The surface that this nanobody covered on its target, a carrier domain-containing protein, was built from short stretches of helix and the loops between them. It offered a nonpolar patch rich in leucine, alongside charged side chains and exposed backbone groups able to form hydrogen bonds.

Target sequence: MPFQPEEVRETVLGIIQQLAPEPERFDSAKDLNLVNDLGFHSLALLELAFAIEDDFDLPPIDEETGRGIQTTEQVLEYVLGQLAEQDELVSP

Starting nanobody sequence: QLQLVESGGGLVQAGGSMRLSCAASRNDDILSVGWHRQAPGKQRELVAKIWFVRIEYADSVKGRFTISRDNTKNTVYLQMNSLKVEDTAVYYCAAYDEGTNEDYWGQGTQVTVSS

A model of the two together, with the target as the first chain:
């Protein structure tokens, strides 16, 4: 079954909230910086990448693409783009 | 504000070995770290890098060079074996900091391989 975009959003933000070292600033209505707002450091970023890749069955992210992802909404945009490329996303 | 300081360079005979070190002022948020080199009159080229847990080498050094990282010491190493005259270059440590979204470079250390 393809993913609904809102289900993807809920799952991605839920994973971020669960793994954030400083979760008290989390707000699903805001575009937050993973490092500066939520306290992600290199180990936590690695864990986030693995959790996202595993949950959505995505290939390991390459460096060029990963360097463009610093915020919660950018993580979501990346996942949605990957799922759309795989024909796994329902169009609104 | 990430500082990188290379050491370990110098003169070595062809066929010899040398180990470069790169001391970082911190390692939080550092997703990519590696070594580049620039020979006289040539463009700087990637030698080896670590992206998360994945390691990549330039084809010209595979099987001879090994990159490693010790996060408890904030240090990245490049072990260079079976050195060739063609490996003569200035070697730079480079790192990408996710927090600043910027690349940082060390000052470079000269490696000279004599025949």

None of these binders was made or assayed, so all structures and effects on binding are predictions. Residues are numbered sequentially along each chain, without an antibody numbering scheme.

All three of the binder's complementarity-determining regions (CDRs) reached the target at the start. CDR1 lay against target Val35, Leu45 and Glu63. CDR2 met target Leu45, Leu46 and the stretch from Ile61 to Gly66, while CDR3 spanned from target Val35 and Asn36 to Arg67 and Gln70. Each variant was made from the running best, initially the starting design, and compared with it. Substitutions always refer to the binder.

The first substitution, p.Asp29Leu in CDR1, was predicted to be advantageous. The aspartate had rested against target Val35. Leucine kept that contact, reached target His41 and formed a hydrogen bond from its backbone to target Ser42. Some CDR3 contacts were lost, including the hydrogen bond between binder Gly99 and target Asn36. Burying a charge beside a nonpolar group is costly, so leucine plausibly suited this site better. The variant became the running best.

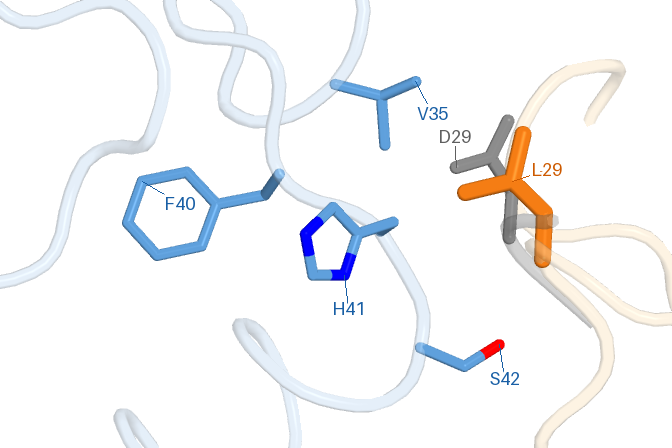
The p.Asp29Leu site with target Val35, Phe40, His41 and Ser42, showing the old side chain in gray, the new one in orange and target residues in blue. Throughout, dashed lines are the polar contacts of just the one model drawn; a bond that most other predictions lack is treated as absent in the text.

Combining p.Leu29Asn with p.Val53Gly was predicted to be severely damaging. Binder Leu29 had touched target Val35 and His41, and Val53 in CDR2 had leaned on target Leu46. The variant could not be placed reliably on the target, leaving no new contacts to inspect. Both substitutions removed nonpolar surface, but this pair alone could not show how the cost was shared.

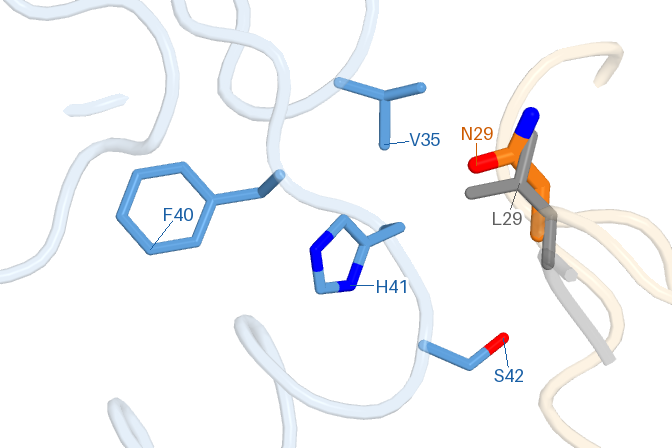
The p.Leu29Asn substitution beside target Val35, Phe40, His41 and Ser42.

In CDR3, p.Tyr96Phe was predicted to be tolerated, with essentially no change. Tyrosine and phenylalanine both lay against target Arg67. They differ only by a hydroxyl group, so the ring appeared to be the useful part, in keeping with the tendency of aromatic rings to associate with arginine. The running best kept Tyr96.

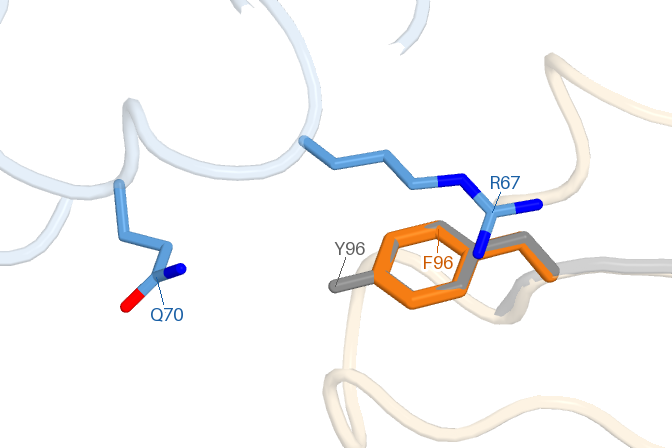
Target Arg67 and Gln70 around the binder's p.Tyr96Phe substitution.

On its own, p.Leu29Asn was predicted to be damaging. Asparagine preserved the backbone hydrogen bond to target Ser42 but gave up leucine's packing against target Val35 and His41, and contacts regained in CDR3 did not compensate. With aspartate and asparagine both inferior to leucine, polarity seemed to be the drawback even without a charge. The penalty was smaller than for the earlier pair, suggesting that p.Val53Gly had added harm there.

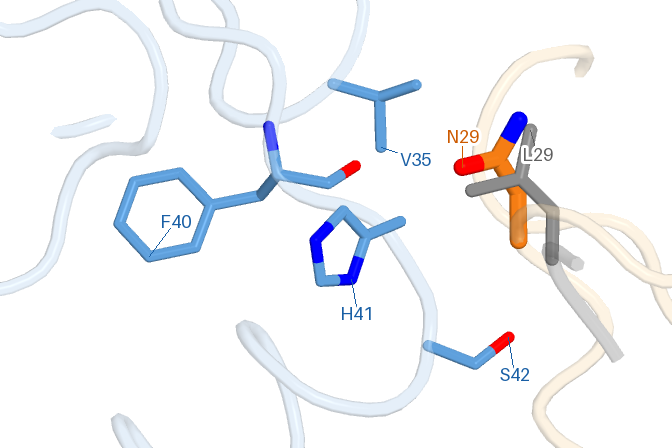
A close view of p.Leu29Asn, with target Val35, Phe40, His41 and Ser42.

The p.Leu29Ile variant came out about level with the running best, so this substitution was predicted to be tolerated. Isoleucine also lacked the contacts with target Val35 and His41, but it settled against target Ser42 and kept the backbone hydrogen bond there. Elsewhere, binder Arg26 bonded to target Ser42 and binder Val53 reached target Phe50. Nonpolar character at position 29 therefore seemed more important than any particular partner. Leucine was retained.

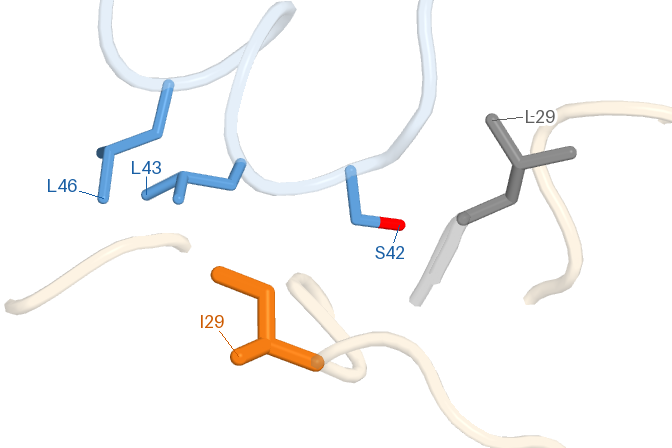
The p.Leu29Ile substitution near target Ser42, Leu43 and Leu46, with the old binder laid onto the new pose.

A heavily damaging effect was predicted for p.Trp51Met in CDR2. Tryptophan had spread across target Asp62, Glu63 and Gly66 while hydrogen bonding to the backbone of target Ile61. With methionine, no dependable binding arrangement emerged. Methionine is nonpolar but has neither a broad ring nor a side-chain hydrogen bond donor, so hydrophobicity alone was apparently insufficient.

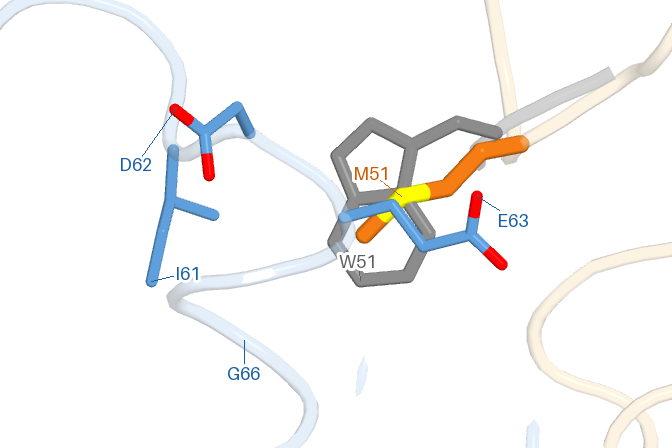
The site of p.Trp51Met, with target Ile61, Asp62, Glu63 and Gly66.

At the neighboring position, p.Phe52Asp was predicted to be strongly damaging. Phenylalanine had covered target Leu45, Leu46 and Ala49 on the nonpolar face of a helix, and the variant's position on the target was uncertain. A likely reason was that aspartate left this patch poorly covered and brought a charge to side chains that could not stabilize it.

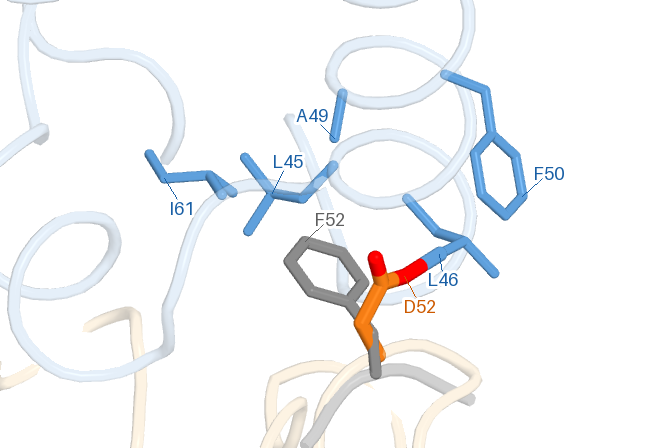
The p.Phe52Asp substitution among target Leu45, Leu46, Ala49, Phe50 and Ile61.

For p.Trp51Arg, the predicted effect was severely damaging. Arginine might have seemed a reasonable partner for the acidic target residues Asp62 and Glu63, which tryptophan had touched, yet no trustworthy complex resulted. A complementary charge on a flexible chain apparently could not replace the fit of the rigid ring.

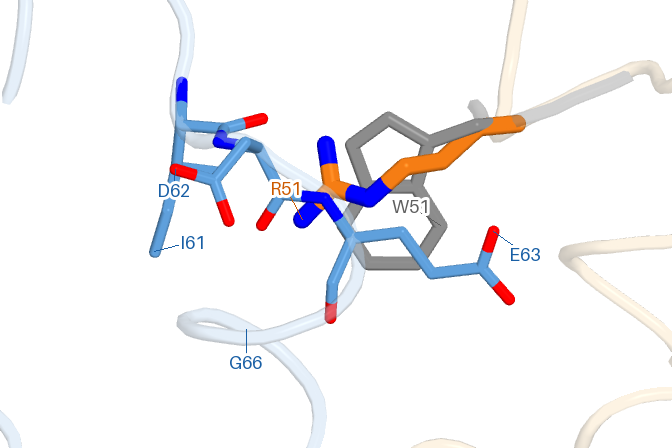
The p.Trp51Arg variant laid onto the earlier design's pose, beside target Ile61, Asp62, Glu63 and Gly66.

The substitution p.Trp51His was predicted to be highly damaging as well, and it too left the binding geometry unresolved. Histidine is aromatic and can donate a hydrogen bond, but its smaller ring probably could not both reach the backbone of target Ile61 and cover the adjoining surface. Taken together, methionine, arginine and histidine pointed to a need for tryptophan's particular size and shape.

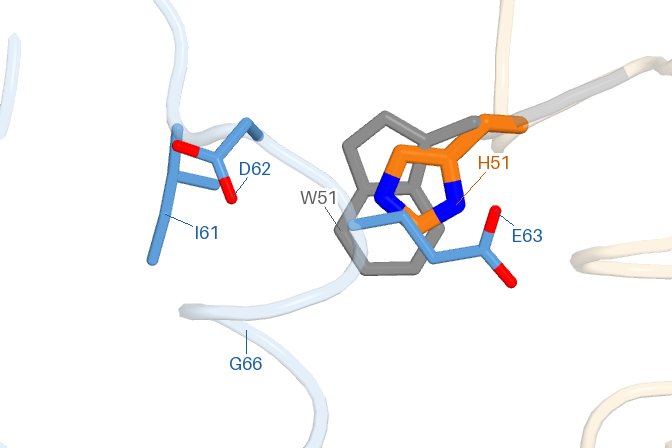
Target Ile61, Asp62, Glu63 and Gly66, with the p.Trp51His variant superimposed on the earlier design's pose.

Together, p.Leu31Gly and p.Tyr96Phe were predicted to be very damaging. Binder Leu31 had contacted target Ser42 and Leu45, and binder Tyr96 had contacted target Arg67, but the new contacts could not be assigned with confidence. Because p.Tyr96Phe had been tolerated alone, suspicion fell mainly on the glycine, which removed a nonpolar side chain and may have loosened CDR1.

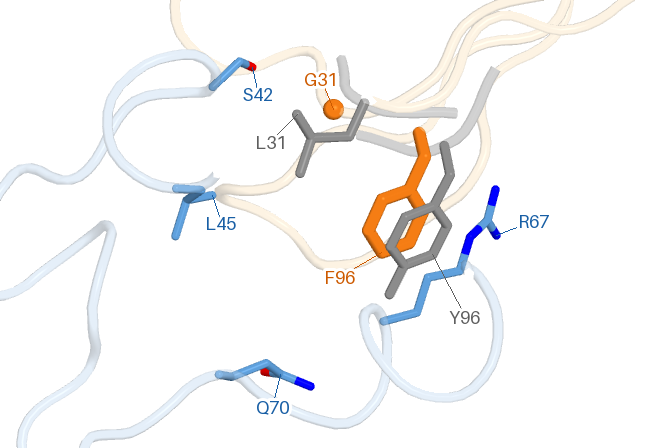
The p.Leu31Gly and p.Tyr96Phe sites, with target Ser42, Leu45, Arg67 and Gln70.

The CDR3 substitution p.Asp103Val was predicted to be strongly damaging. Aspartate had formed a salt bridge with target Arg67, and the valine variant had no well-defined place on the target. Valine cannot pair with a positive charge, which probably explained the loss. Trading aspartate for a nonpolar residue had helped at binder position 29, but there the aspartate had no salt bridge to lose.

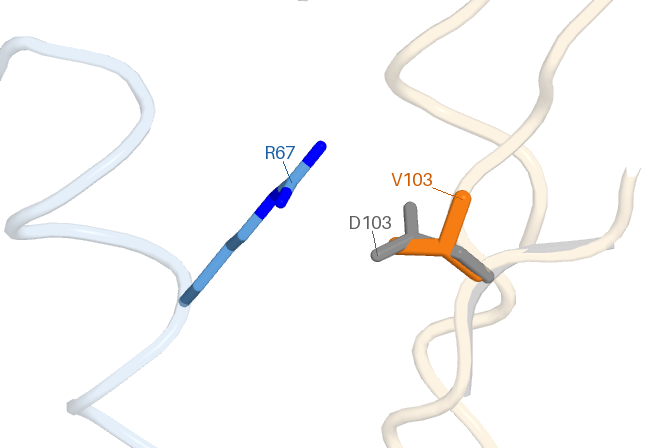
The binder's p.Asp103Val substitution and target Arg67.

A variant carrying p.Ser32Arg and p.Val53Leu was predicted to be severely damaging to binding. Binder Ser32 had hydrogen bonded to target Glu63, and binder Val53 had sat against target Leu46. No reliable arrangement was found for their replacements. Each seemed chemically compatible with its partner, but both were larger, so crowding was a possible cause. Neither could be blamed individually.

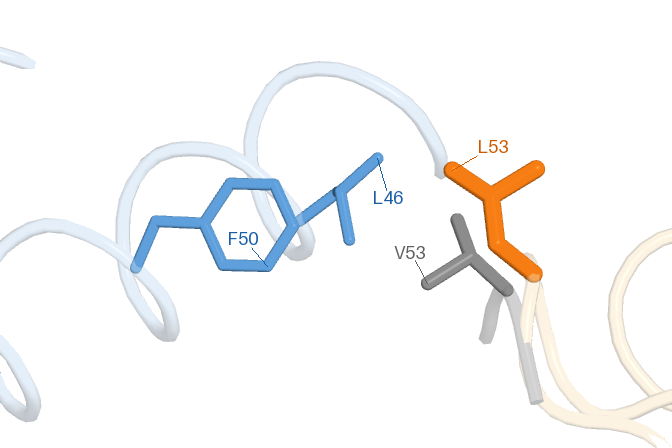
The p.Val53Leu site near target Leu46 and Phe50, with the variant laid onto the earlier design's pose.

Lengthening a CDR3 side chain through p.Asn101Gln was predicted to be tolerated, making little difference. Glutamine touched and hydrogen bonded to target Gln70 just as asparagine had, suggesting room for either amide. A new backbone hydrogen bond from binder Asn27 to target Ser42 brought no evident benefit. The running best still carried only p.Asp29Leu.

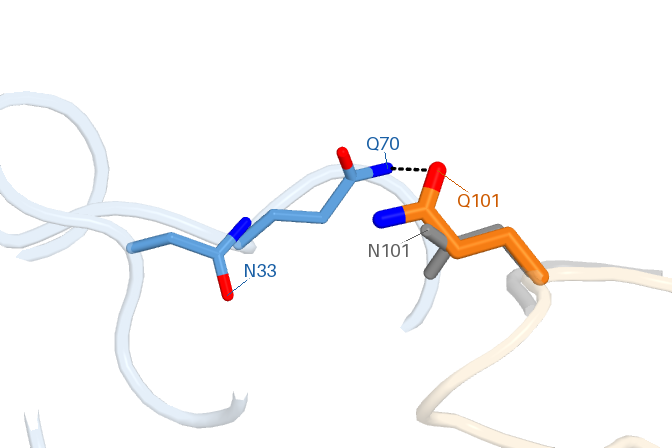
A close view of p.Asn101Gln with target Asn33 and Gln70.

The pairing of p.Arg54Tyr with p.Tyr96Phe was predicted to be advantageous. In CDR2, Arg54 had touched target Pro60 and hydrogen bonded to the backbone of target Ile61, whereas tyrosine kept only the proline contact. Binder Phe96 stayed against target Arg67, and binder Leu29 lost contact with target His41. These contacts did not themselves explain the gain. The earlier neutrality of p.Tyr96Phe made tyrosine at position 54 the likelier source, perhaps because aromatic rings fit well against proline. Both substitutions were carried into the new running best.

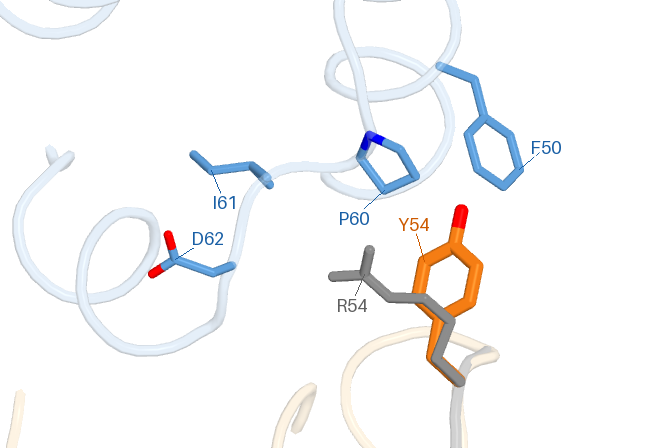
The p.Arg54Tyr substitution alongside target Phe50, Pro60, Ile61 and Asp62.

Introducing p.Val33Met together with p.Tyr54Arg was predicted to be heavily damaging. Arginine stayed on target Pro60 and recovered its hydrogen bond to target Ile61, while binder Ser32 and Trp51 lost packing against target Glu63 and Gly66, respectively. Neither valine nor methionine at binder position 33 touched the target consistently. Losing the tyrosine probably cost something, but the drop exceeded the preceding gain, hinting that the longer methionine also disturbed nearby interface residues from within the nanobody.

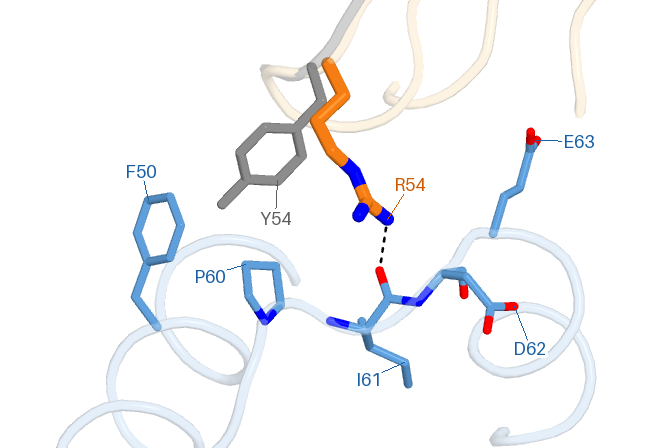
The p.Tyr54Arg site with target Phe50, Pro60, Ile61, Asp62 and Glu63.

Enlarging the CDR3 ring with p.Phe96Trp was predicted to be strongly advantageous. Tryptophan lay against target Arg67, as phenylalanine had. Binder Trp51 now also touched that arginine, and binder Val53 reached target Phe50. In CDR1, Asp28 exchanged its backbone hydrogen bonding to target Ser42 for packing, and Leu29 lost contact with target Val35. Since tyrosine and phenylalanine had performed alike, the broader ring plausibly helped by covering the arginine more fully and adjusting how the binder sat. This variant became the running best.

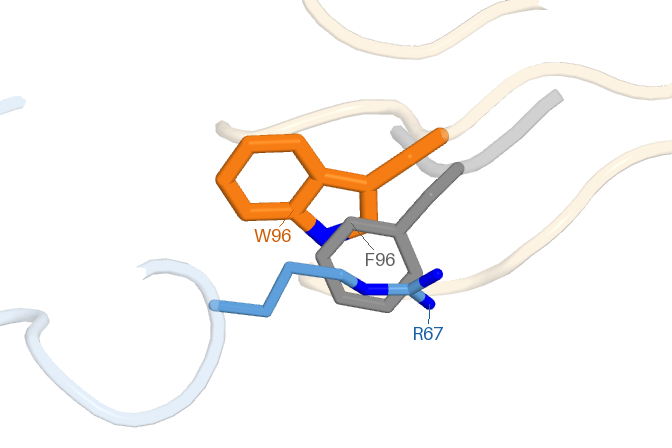
The binder's p.Phe96Trp substitution next to target Arg67.

The substitution p.Glu98Gly, also in CDR3, was predicted to be very damaging. Glutamate had lain against target Val35 and Leu45 and hydrogen bonded to the backbone of target Ser42. Glycine only grazed Val35, and other contacts disappeared, including the backbone hydrogen bond from binder Gly99 to target Asn36. Glutamate seemed to serve two purposes, with its carbon chain supplying packing and its carboxylate a polar anchor. Glycine offered neither and may have made the loop more mobile.

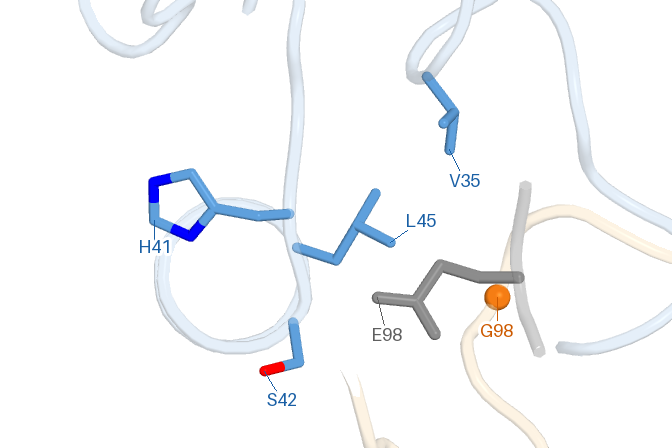
The p.Glu98Gly site with target Val35, His41, Ser42 and Leu45.

The best design overall carried p.Asp29Leu, p.Arg54Tyr and p.Tyr96Trp relative to the start, the last reached by way of phenylalanine. It was predicted to be far better than the starting nanobody, and its interface was modelled with confidence.

Final nanobody sequence: QLQLVESGGGLVQAGGSMRLSCAASRNDLILSVGWHRQAPGKQRELVAKIWFVYIEYADSVKGRFTISRDNTKNTVYLQMNSLKVEDTAVYYCAAWDEGTNEDYWGQGTQVTVSS

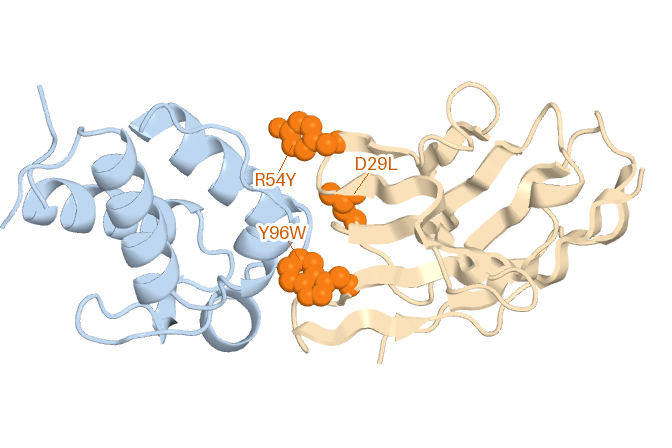
The whole final complex, with the target in pale blue, the binder in pale orange and the side chains that differ from the start as orange spheres.

Against this target, the predictions favored large aromatic side chains along the stretch from target Pro60 to Arg67. Binder position 51 needed tryptophan among the residues tried, position 96 did best with tryptophan against the arginine, and tyrosine appeared preferable at position 54 beside the proline. The surface from target Ser42 to Phe50 suited nonpolar partners: leucine or isoleucine at binder position 29, phenylalanine at 52 and, on the less direct evidence of paired substitutions, leucine at 31 and valine at 53.

The predictions also favored keeping the binder's polar anchors, especially Asp103 opposite target Arg67 and Glu98 at the backbone of target Ser42. Binder Ser32 and Lys49 engaged target Glu63 in the final model, though neither was varied alone, and position 101 accepted either amide. The changes to avoid were polar side chains at binder positions 29 and 52, loss of the charge at 103, glycine in place of a packing side chain and, more tentatively, added bulk at 32 or 33.